Researcher: The target is the medium/long-chain acyl-CoA thioesterase YigI from Burkholderiales: MTGAEPTGERDGVITALQDAGWRQRALRGFAERMGPLWTRKEAEGWAYGILATPDHLNPGGFVHGGVLCALFDHVVSAVAWEAVDRRACVTVHLNTQFLTAAREGQFLEARGSVVRVTSTLVFVEAALNCGDAELLRGSSVQKIMG

The starting minibinder is: SSSDDEIDPEDKKEALAEAAEYVKKNPGTKMTPKSVKYATNIAKALAMGADVDMLLLLLDLSVDEGVPGLQVVLDILKKKLRRRR

Computed backbone of the complex, before any changes:
């Protein structure tokens, strides 16, 4: 299936992501500014992703650490709410370690898992990857509201 | 999660009421215990001012996972909350 020429390099990447089972989510506000959030259902839960664009870069030409943190905050929050049957959670603590710089054109994947659920807290860990490279690893404490 | 939710609390209550009324008036909409639990917790989250973007995302994902009855709730909430700019 190689007869159709992509209209651009970005269209080819989008097609490849869709073929791999990723789906864009149209979010509003801050999430819209970060670009479309991509999601993929996997055997153990949902994976999340963003495609790095020039708008994500710091002056040095790498993806801003804040962009990685935004994706990280998103994934640990989603994992926490899911773990408590969509009860609202708020972030009490985020801890991150930046391991490898990310670049424009990379697809940044985020996955998290529950470490522990108590009556009032959800402990979550997550990592961001691009292929085999680990970009960021961290943990979060989420407070269950109500 | 974001603390920067600017949606009017009264608009949130109105959107929830409209979704609930729609489900009540359309008996073909089936709800399982899981569907009811999720919808209840989402309504509580919205009432307390929780992150609307996360709430709508989680609804969208729950629909994709096949949790019945939530598509109608999602459609009503997206329509009502979006128009409150």
């Amino acid at each position: 299936m190689t007869g159709a020429e992509p209209t651009g390099e970005r269209d080819g990447v989008i097609t490849a992501l869709q073929d791999a089972g990723w789906r864009q989510r149209a979010l509003r506000g801050f999430a819209e500014r970060m670009g479309p959030l991509w999601t993929r259902k996997e055997a153990e839960g949902w994976a999340y992703g963003i495609l790095a664009t020039p708008d994500h870069l710091n002056p040095g030409g790498f993806v801003h650490g804040g962009v990685l943190c935004a994706l990280f905050d998103h994934v640990v929050s989603a994992v926490a709410w899911e773990a408590v049957d969509r009860r609202a959670c708020v972030t009490v603590h985020l801890n991150t370690q930046f391991l490898t710089a990310a670049r424009e054109g990379q697809f940044l994947e985020a996955r998290g898992s529950v470490v522990r659920v108590t009556s009032t807290l959800v402990f979550v860990e997550a990592a961001l990857n691009c292929g085999d490279a680990e970009l960021l690893r961290g943990s979060s404490v989420q407070k269950i509201m109500g | 999660s974001s603390s920067d939710d600017e949606i009017d609390p009264e608009d949130k209550k109105e959107a929830l009421a409209e979704a609930a009324e729609y489900v009540k008036k359309n008996p073909g909409t089936k709800m399982t215990p899981k569907s009811v639990k999720y919808a209840t917790n989402i309504a509580k989250a919205l009432a307390m001012g929780a992150d609307v973007d996360m709430l709508l995302l989680l609804l969208d994902l729950s629909v994709d996972e096949g949790v019945p009855g939530l598509q109608v709730v999602l459609d009503i909430l997206k329509k009502k909350l979006r128009r409150r700019r």

Modeller: All structures and outcomes here are computer predictions, with no laboratory measurement behind them.

Researcher: What does P27A do in the binder?

Modeller: It gives a better predicted binder and becomes the working design. Neither proline nor alanine makes lasting contact with the target from this loop, so the contacts don't explain the gain.

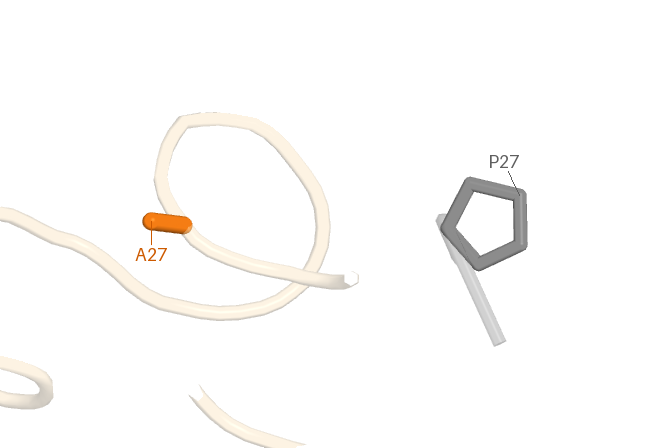
P27A, with the old binder overlaid and no target residue near enough to draw; close-ups show old side chains gray, new ones orange and target residues blue. In every panel, a dashed line is a polar contact in that particular model; the text follows the consensus of the predictions, so the two can differ.

Researcher: What about M54N with L58F, in helix 3?

Modeller: That design is a poorer predicted binder. Met54 lies against the target's Ala78 and Trp81, whereas asparagine only grazes its His74. Phe58 keeps leucine's contacts with Ala78 and Trp81 but loses the target's Glu82, which now has the binder's like-charged Glu65 nearby. A short polar side chain probably covers this greasy patch badly, though either mutation could be responsible.

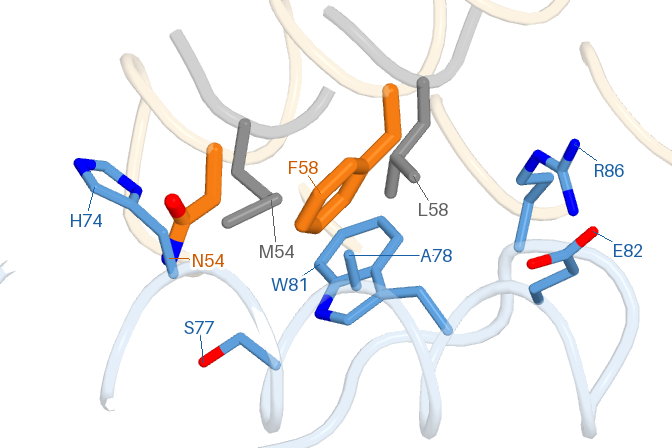
M54N and L58F, with target Ala78, Trp81 and Glu82.

Researcher: And D60S with S62D, on the same helix?

Modeller: The pair makes a better predicted binder, and both join the working design. Ser60 gives up aspartate's salt bridge to the target's Arg25. Asp62 turns serine's hydrogen bond to the target's Arg86 into a salt bridge, while the binder's Glu65 loses its own bridge to that arginine. Position 62 may be the more useful place for a negative charge, but the two effects aren't separated.

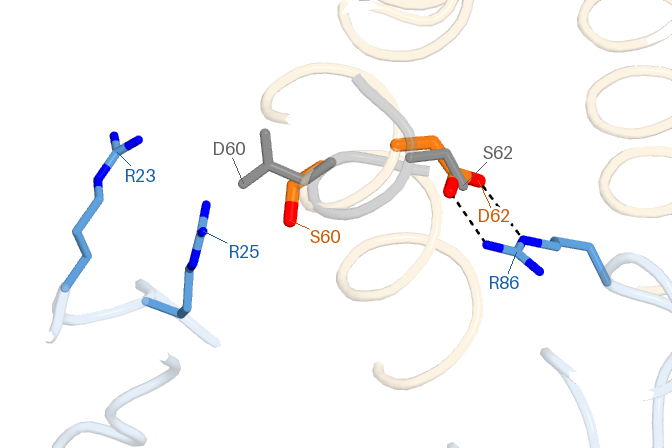
D60S and S62D, with target Arg25 and Arg86.

Researcher: How do L56H and L57P fare together?

Modeller: They make a far poorer predicted binder. Histidine loses Leu56's faint contact with the target's Arg28, and proline loses Leu57's packing against its Arg25. The binder shifts, and its Asn41 and Ile42 come away from the target's Arg86, and its Ala45 from Trp81. Proline lacks the backbone hydrogen a helix needs, so distortion of helix 3 is a plausible cause.

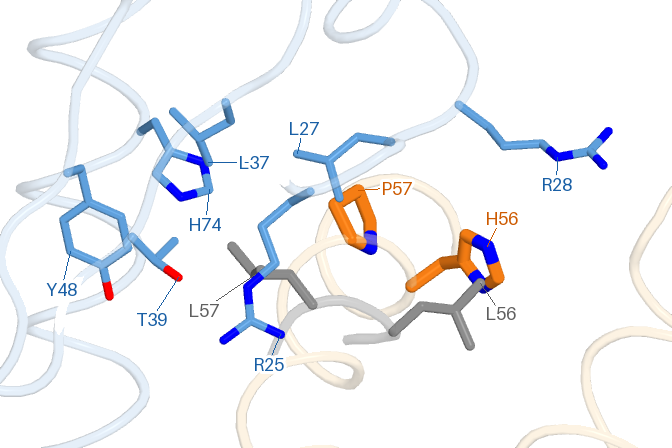
L56H and L57P, with target Arg25, Leu27 and Arg28.

Researcher: What about L57A, with R82L in a loop near the binder's end?

Modeller: The result is a poorer predicted binder. Ala57 meets the target's Leu27 instead of Arg25, and Leu82 rests against its Arg28, which arginine only brushed. The binder's Ala45, Met54 and Leu58 also lose contact with the target's Trp81, Ala78 and Glu82, respectively. Leucine's bulk at 57 may help seat the helix, though R82L clouds that reading.

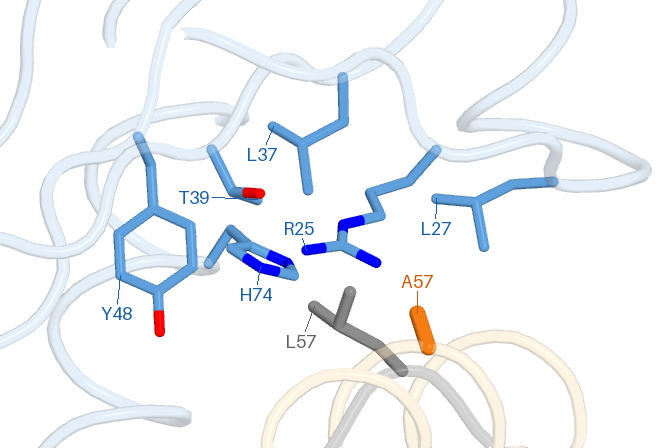
L57A, with target Arg25, Leu27 and Leu37.

Researcher: What does K37A do in helix 2?

Modeller: It leaves a poorer predicted binder. Lys37 lies along the target's Asp85 and forms a salt bridge with it, while alanine hardly reaches it. The cost could come from losing the length, the charge or both.

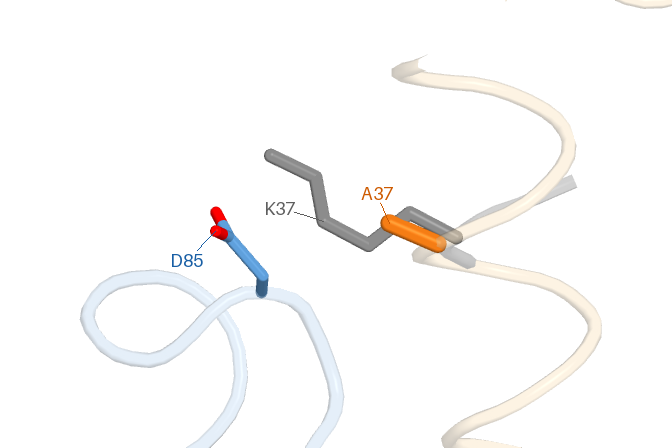
K37A, with target Asp85.

Researcher: And L55I, in helix 3?

Modeller: This is a better predicted binder, so Ile55 stays in the working design. Both side chains sit against the target's Trp81. Isoleucine branches closer to the backbone and may fit the ring more snugly, but the contacts show no difference.

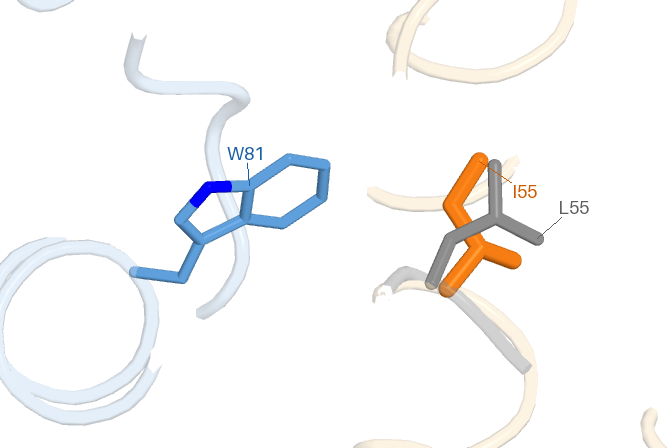
L55I, with target Trp81.

Researcher: What about E6V, in the binder's first loop?

Modeller: Predicted binding is about the same, so the working design keeps Glu6. The glutamate only skims the target's Arg28, and valine has no lasting contact, so there seems little to lose.

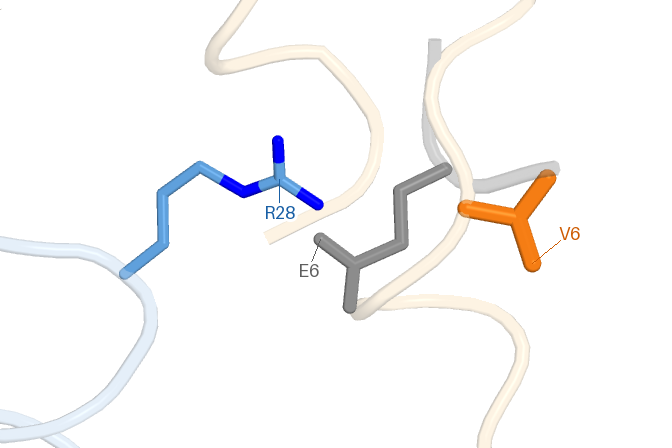
E6V, with target Arg28.

Researcher: How does N41Q fare in helix 2?

Modeller: Glutamine makes a poorer predicted binder. It still touches the target's Arg86 and Arg87 but loses Asn41's hydrogen bond to the Asp85 backbone. The binder's Ala45 also leaves the target's Ala88, and its Glu65 loses a hydrogen bond to the target's Trp46. One extra carbon probably carries the amide past its partner.

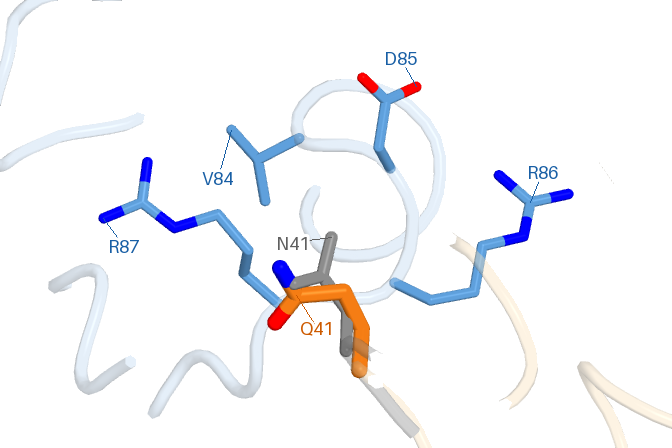
N41Q, with target Asp85, Arg86 and Arg87.

Researcher: What happens with S60A and D62G?

Modeller: Together they give a poorer predicted binder. Alanine at 60, like serine, scarcely meets the target's Arg25, but Gly62 abandons the salt bridge to its Arg86. Helix 2 also loses contacts with the target's Asp85, Arg87 and Ala88. I suspect the missing bridge and glycine's tendency to loosen helices, although D62G isn't tested alone.

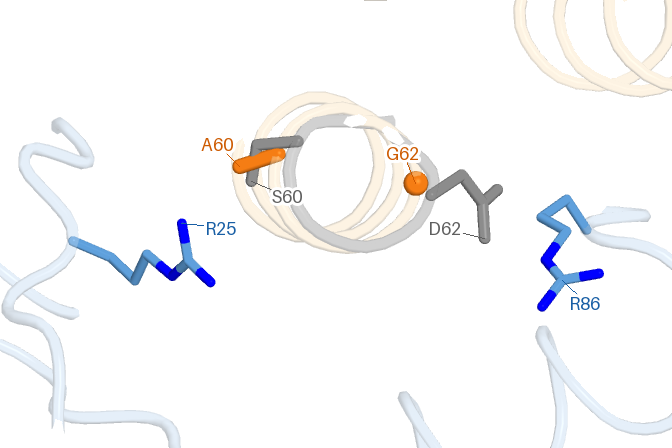
S60A and D62G, with target Arg25 and Arg86.

Researcher: And K37M with the loop mutation R83K?

Modeller: The design is neither a better nor a poorer predicted binder, and neither mutation is kept. Met37 still lies along the target's Asp85, without a salt bridge. Lys83 drops arginine's contact with the target's Arg28, removing a close pairing of positive charges. Given the alanine result, length may matter more than charge at 37, unless R83K offsets a loss.

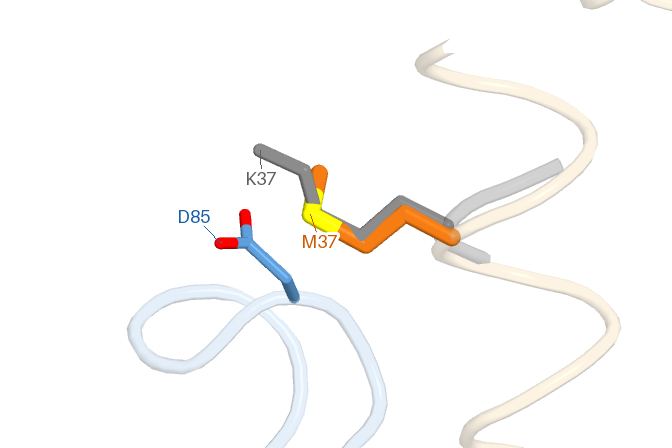
K37M, with target Asp85.

Researcher: What does D53N do in helix 3?

Modeller: It makes a comparable predicted binder, and Asp53 stays. Both residues touch the target's Arg28 and hydrogen-bond to its backbone, and asparagine also meets its Leu27. A backbone hydrogen bond needs no charge, which may explain the tolerance.

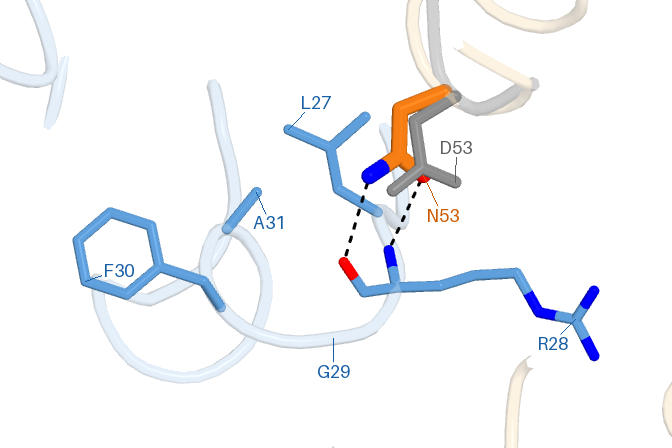
D53N, with target Leu27 and Arg28.

Researcher: What about M48I, in helix 2?

Modeller: There is no real change in predicted binding, so Met48 remains. Methionine rests against the target's Met145 and Gly146, while isoleucine only grazes its Ala88 and Met145. Close packing at this edge appears to add little.

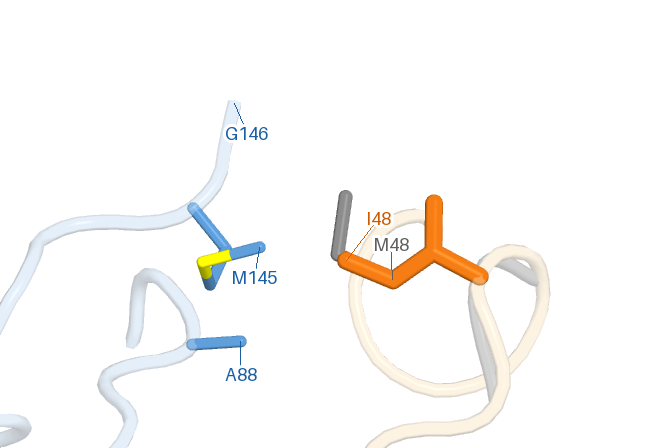
M48I, with target Ala88, Met145 and Gly146.

Researcher: And D64E, in helix 3?

Modeller: The two are similar predicted binders, and the working design keeps Asp64. Glutamate preserves the salt bridges to the target's Arg23 and Arg25 and the contact with its Trp46, though the binder's Leu57 slips off the target's His74. Flexible arginines can presumably accommodate either length of acid.

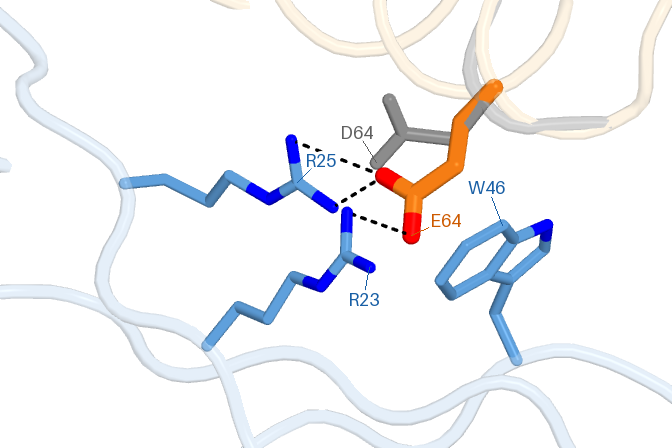
D64E, with target Arg23, Arg25 and Trp46.

Researcher: How does E6R compare?

Modeller: Predicted binding holds level, and the mutation is left out. Like valine, arginine loses Glu6's slight contact with the target's Arg28. Even reversing the charge makes no clear difference, suggesting this loop position contributes little.

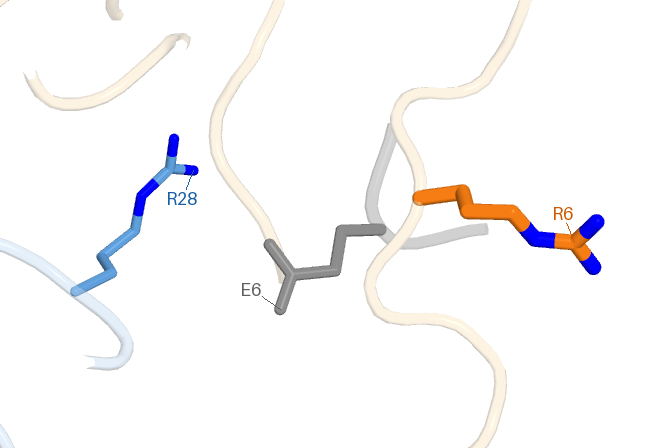
E6R, with target Arg28.

Researcher: What about M54N paired with D62A?

Modeller: That yields a far poorer predicted binder. Asn54 gives up methionine's contacts with the target's Ser77, Ala78 and Trp81, and Ala62 cannot form the salt bridge to its Arg86. The binder's Asp53, Leu57 and Leu58 lose contacts too, and its Glu65 again approaches the target's Glu82. Helix 3 seems to lose a hydrophobic and a charged anchor at once, with each one's share unknown.

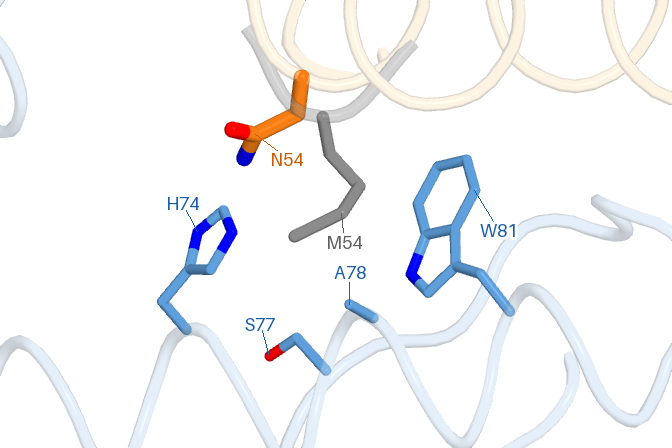
M54N, with target His74, Ser77, Ala78 and Trp81.

Researcher: What does Y38D do in helix 2?

Modeller: Aspartate there makes a much poorer predicted binder. Tyr38 lies against the target's Asp85 and Arg86. Asp38 still touches Arg86 but puts a negative charge beside Asp85, and the binder's Glu65 loses its hydrogen bond to the target's Trp46. Repulsion and the loss of the broad ring probably both contribute.

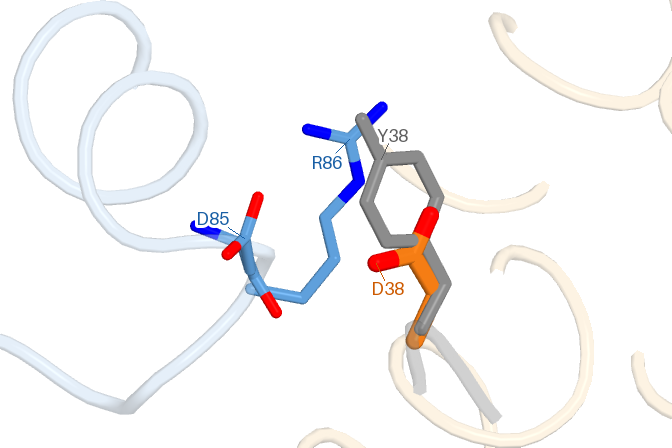
Y38D, with target Asp85 and Arg86.

Researcher: And I42W, one turn along?

Modeller: It is a poorer predicted binder. Tryptophan keeps isoleucine's contact with the target's Arg86 and adds one with its Trp81. However, the binder's Ala45, Asp53 and Leu57 lose their respective contacts with the target's Ala88, the Arg28 backbone and His74. The large ring may wedge the surfaces apart.

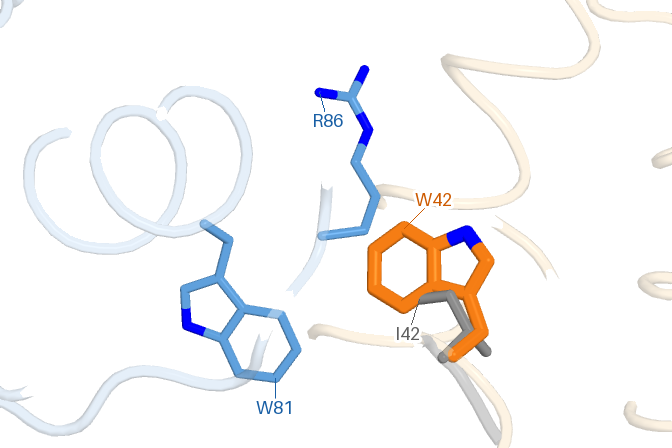
I42W, with target Trp81 and Arg86.

Researcher: What about V73I, in helix 4?

Modeller: Predicted binding is essentially unchanged, so Val73 stays. Neither residue has lasting contact with the target. The binder's Asp53 loses its hydrogen bond to the target's Arg28 backbone, at no apparent cost.

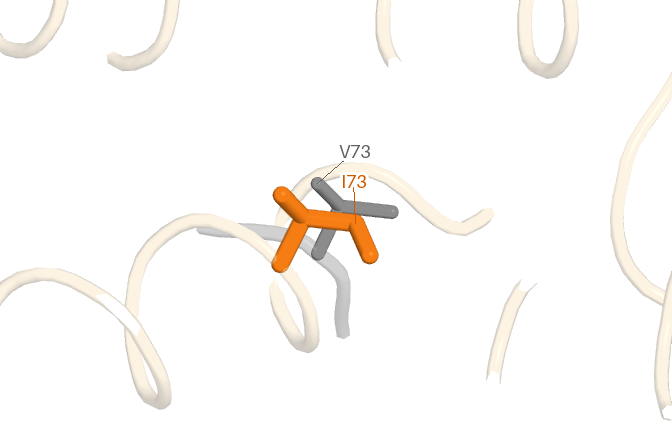
V73I, with no target residue near enough to draw.

Researcher: Which design is best overall?

Modeller: The working design with P27A, D60S, S62D and L55I is a far better predicted binder than the start, and its interface is modelled with confidence. Its sequence is: SSSDDEIDPEDKKEALAEAAEYVKKNAGTKMTPKSVKYATNIAKALAMGADVDMILLLLSLDVDEGVPGLQVVLDILKKKLRRRR

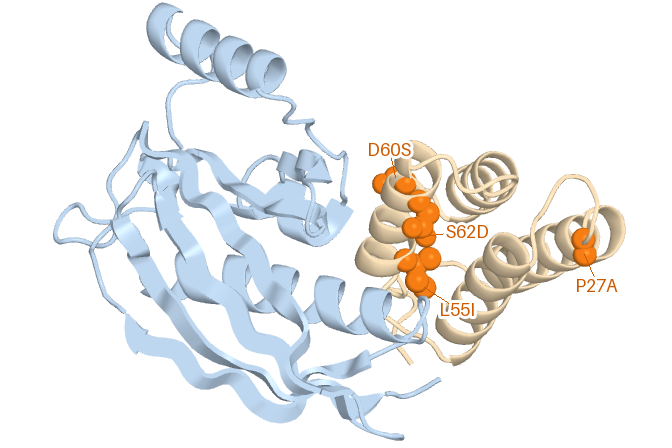
The final complex, with the target pale blue, the binder pale orange and side chains that differ from the start as orange spheres.

Researcher: What does this target want from a binder?

Modeller: The predictions favor hydrophobic side chains on helix 3, with Met54, Ile55 and Leu58 around the target's Trp81, and Leu57 against its Arg25, Leu37 and His74. They also favor acids facing the target's arginines: Asp62 at Arg86, and aspartate or glutamate at 64 beside Arg23 and Arg25. The evidence for 54, 57, 58 and 62 comes only from paired mutations. The binder's Leu61 and Glu65 both meet the target's Trp46, but neither is varied.

Facing the target's Asp85 to Arg87 loop, the predictions favor a long side chain at binder position 37, tyrosine at 38, asparagine at 41 for the backbone hydrogen bond, and isoleucine at 42. Away from the interface, they prefer alanine to proline at 27. They argue against an acid at 38, alanine at 37, a longer amide at 41 and a bulky ring at 42, and, less directly, against proline or glycine in helix 3 or a short polar residue at 54.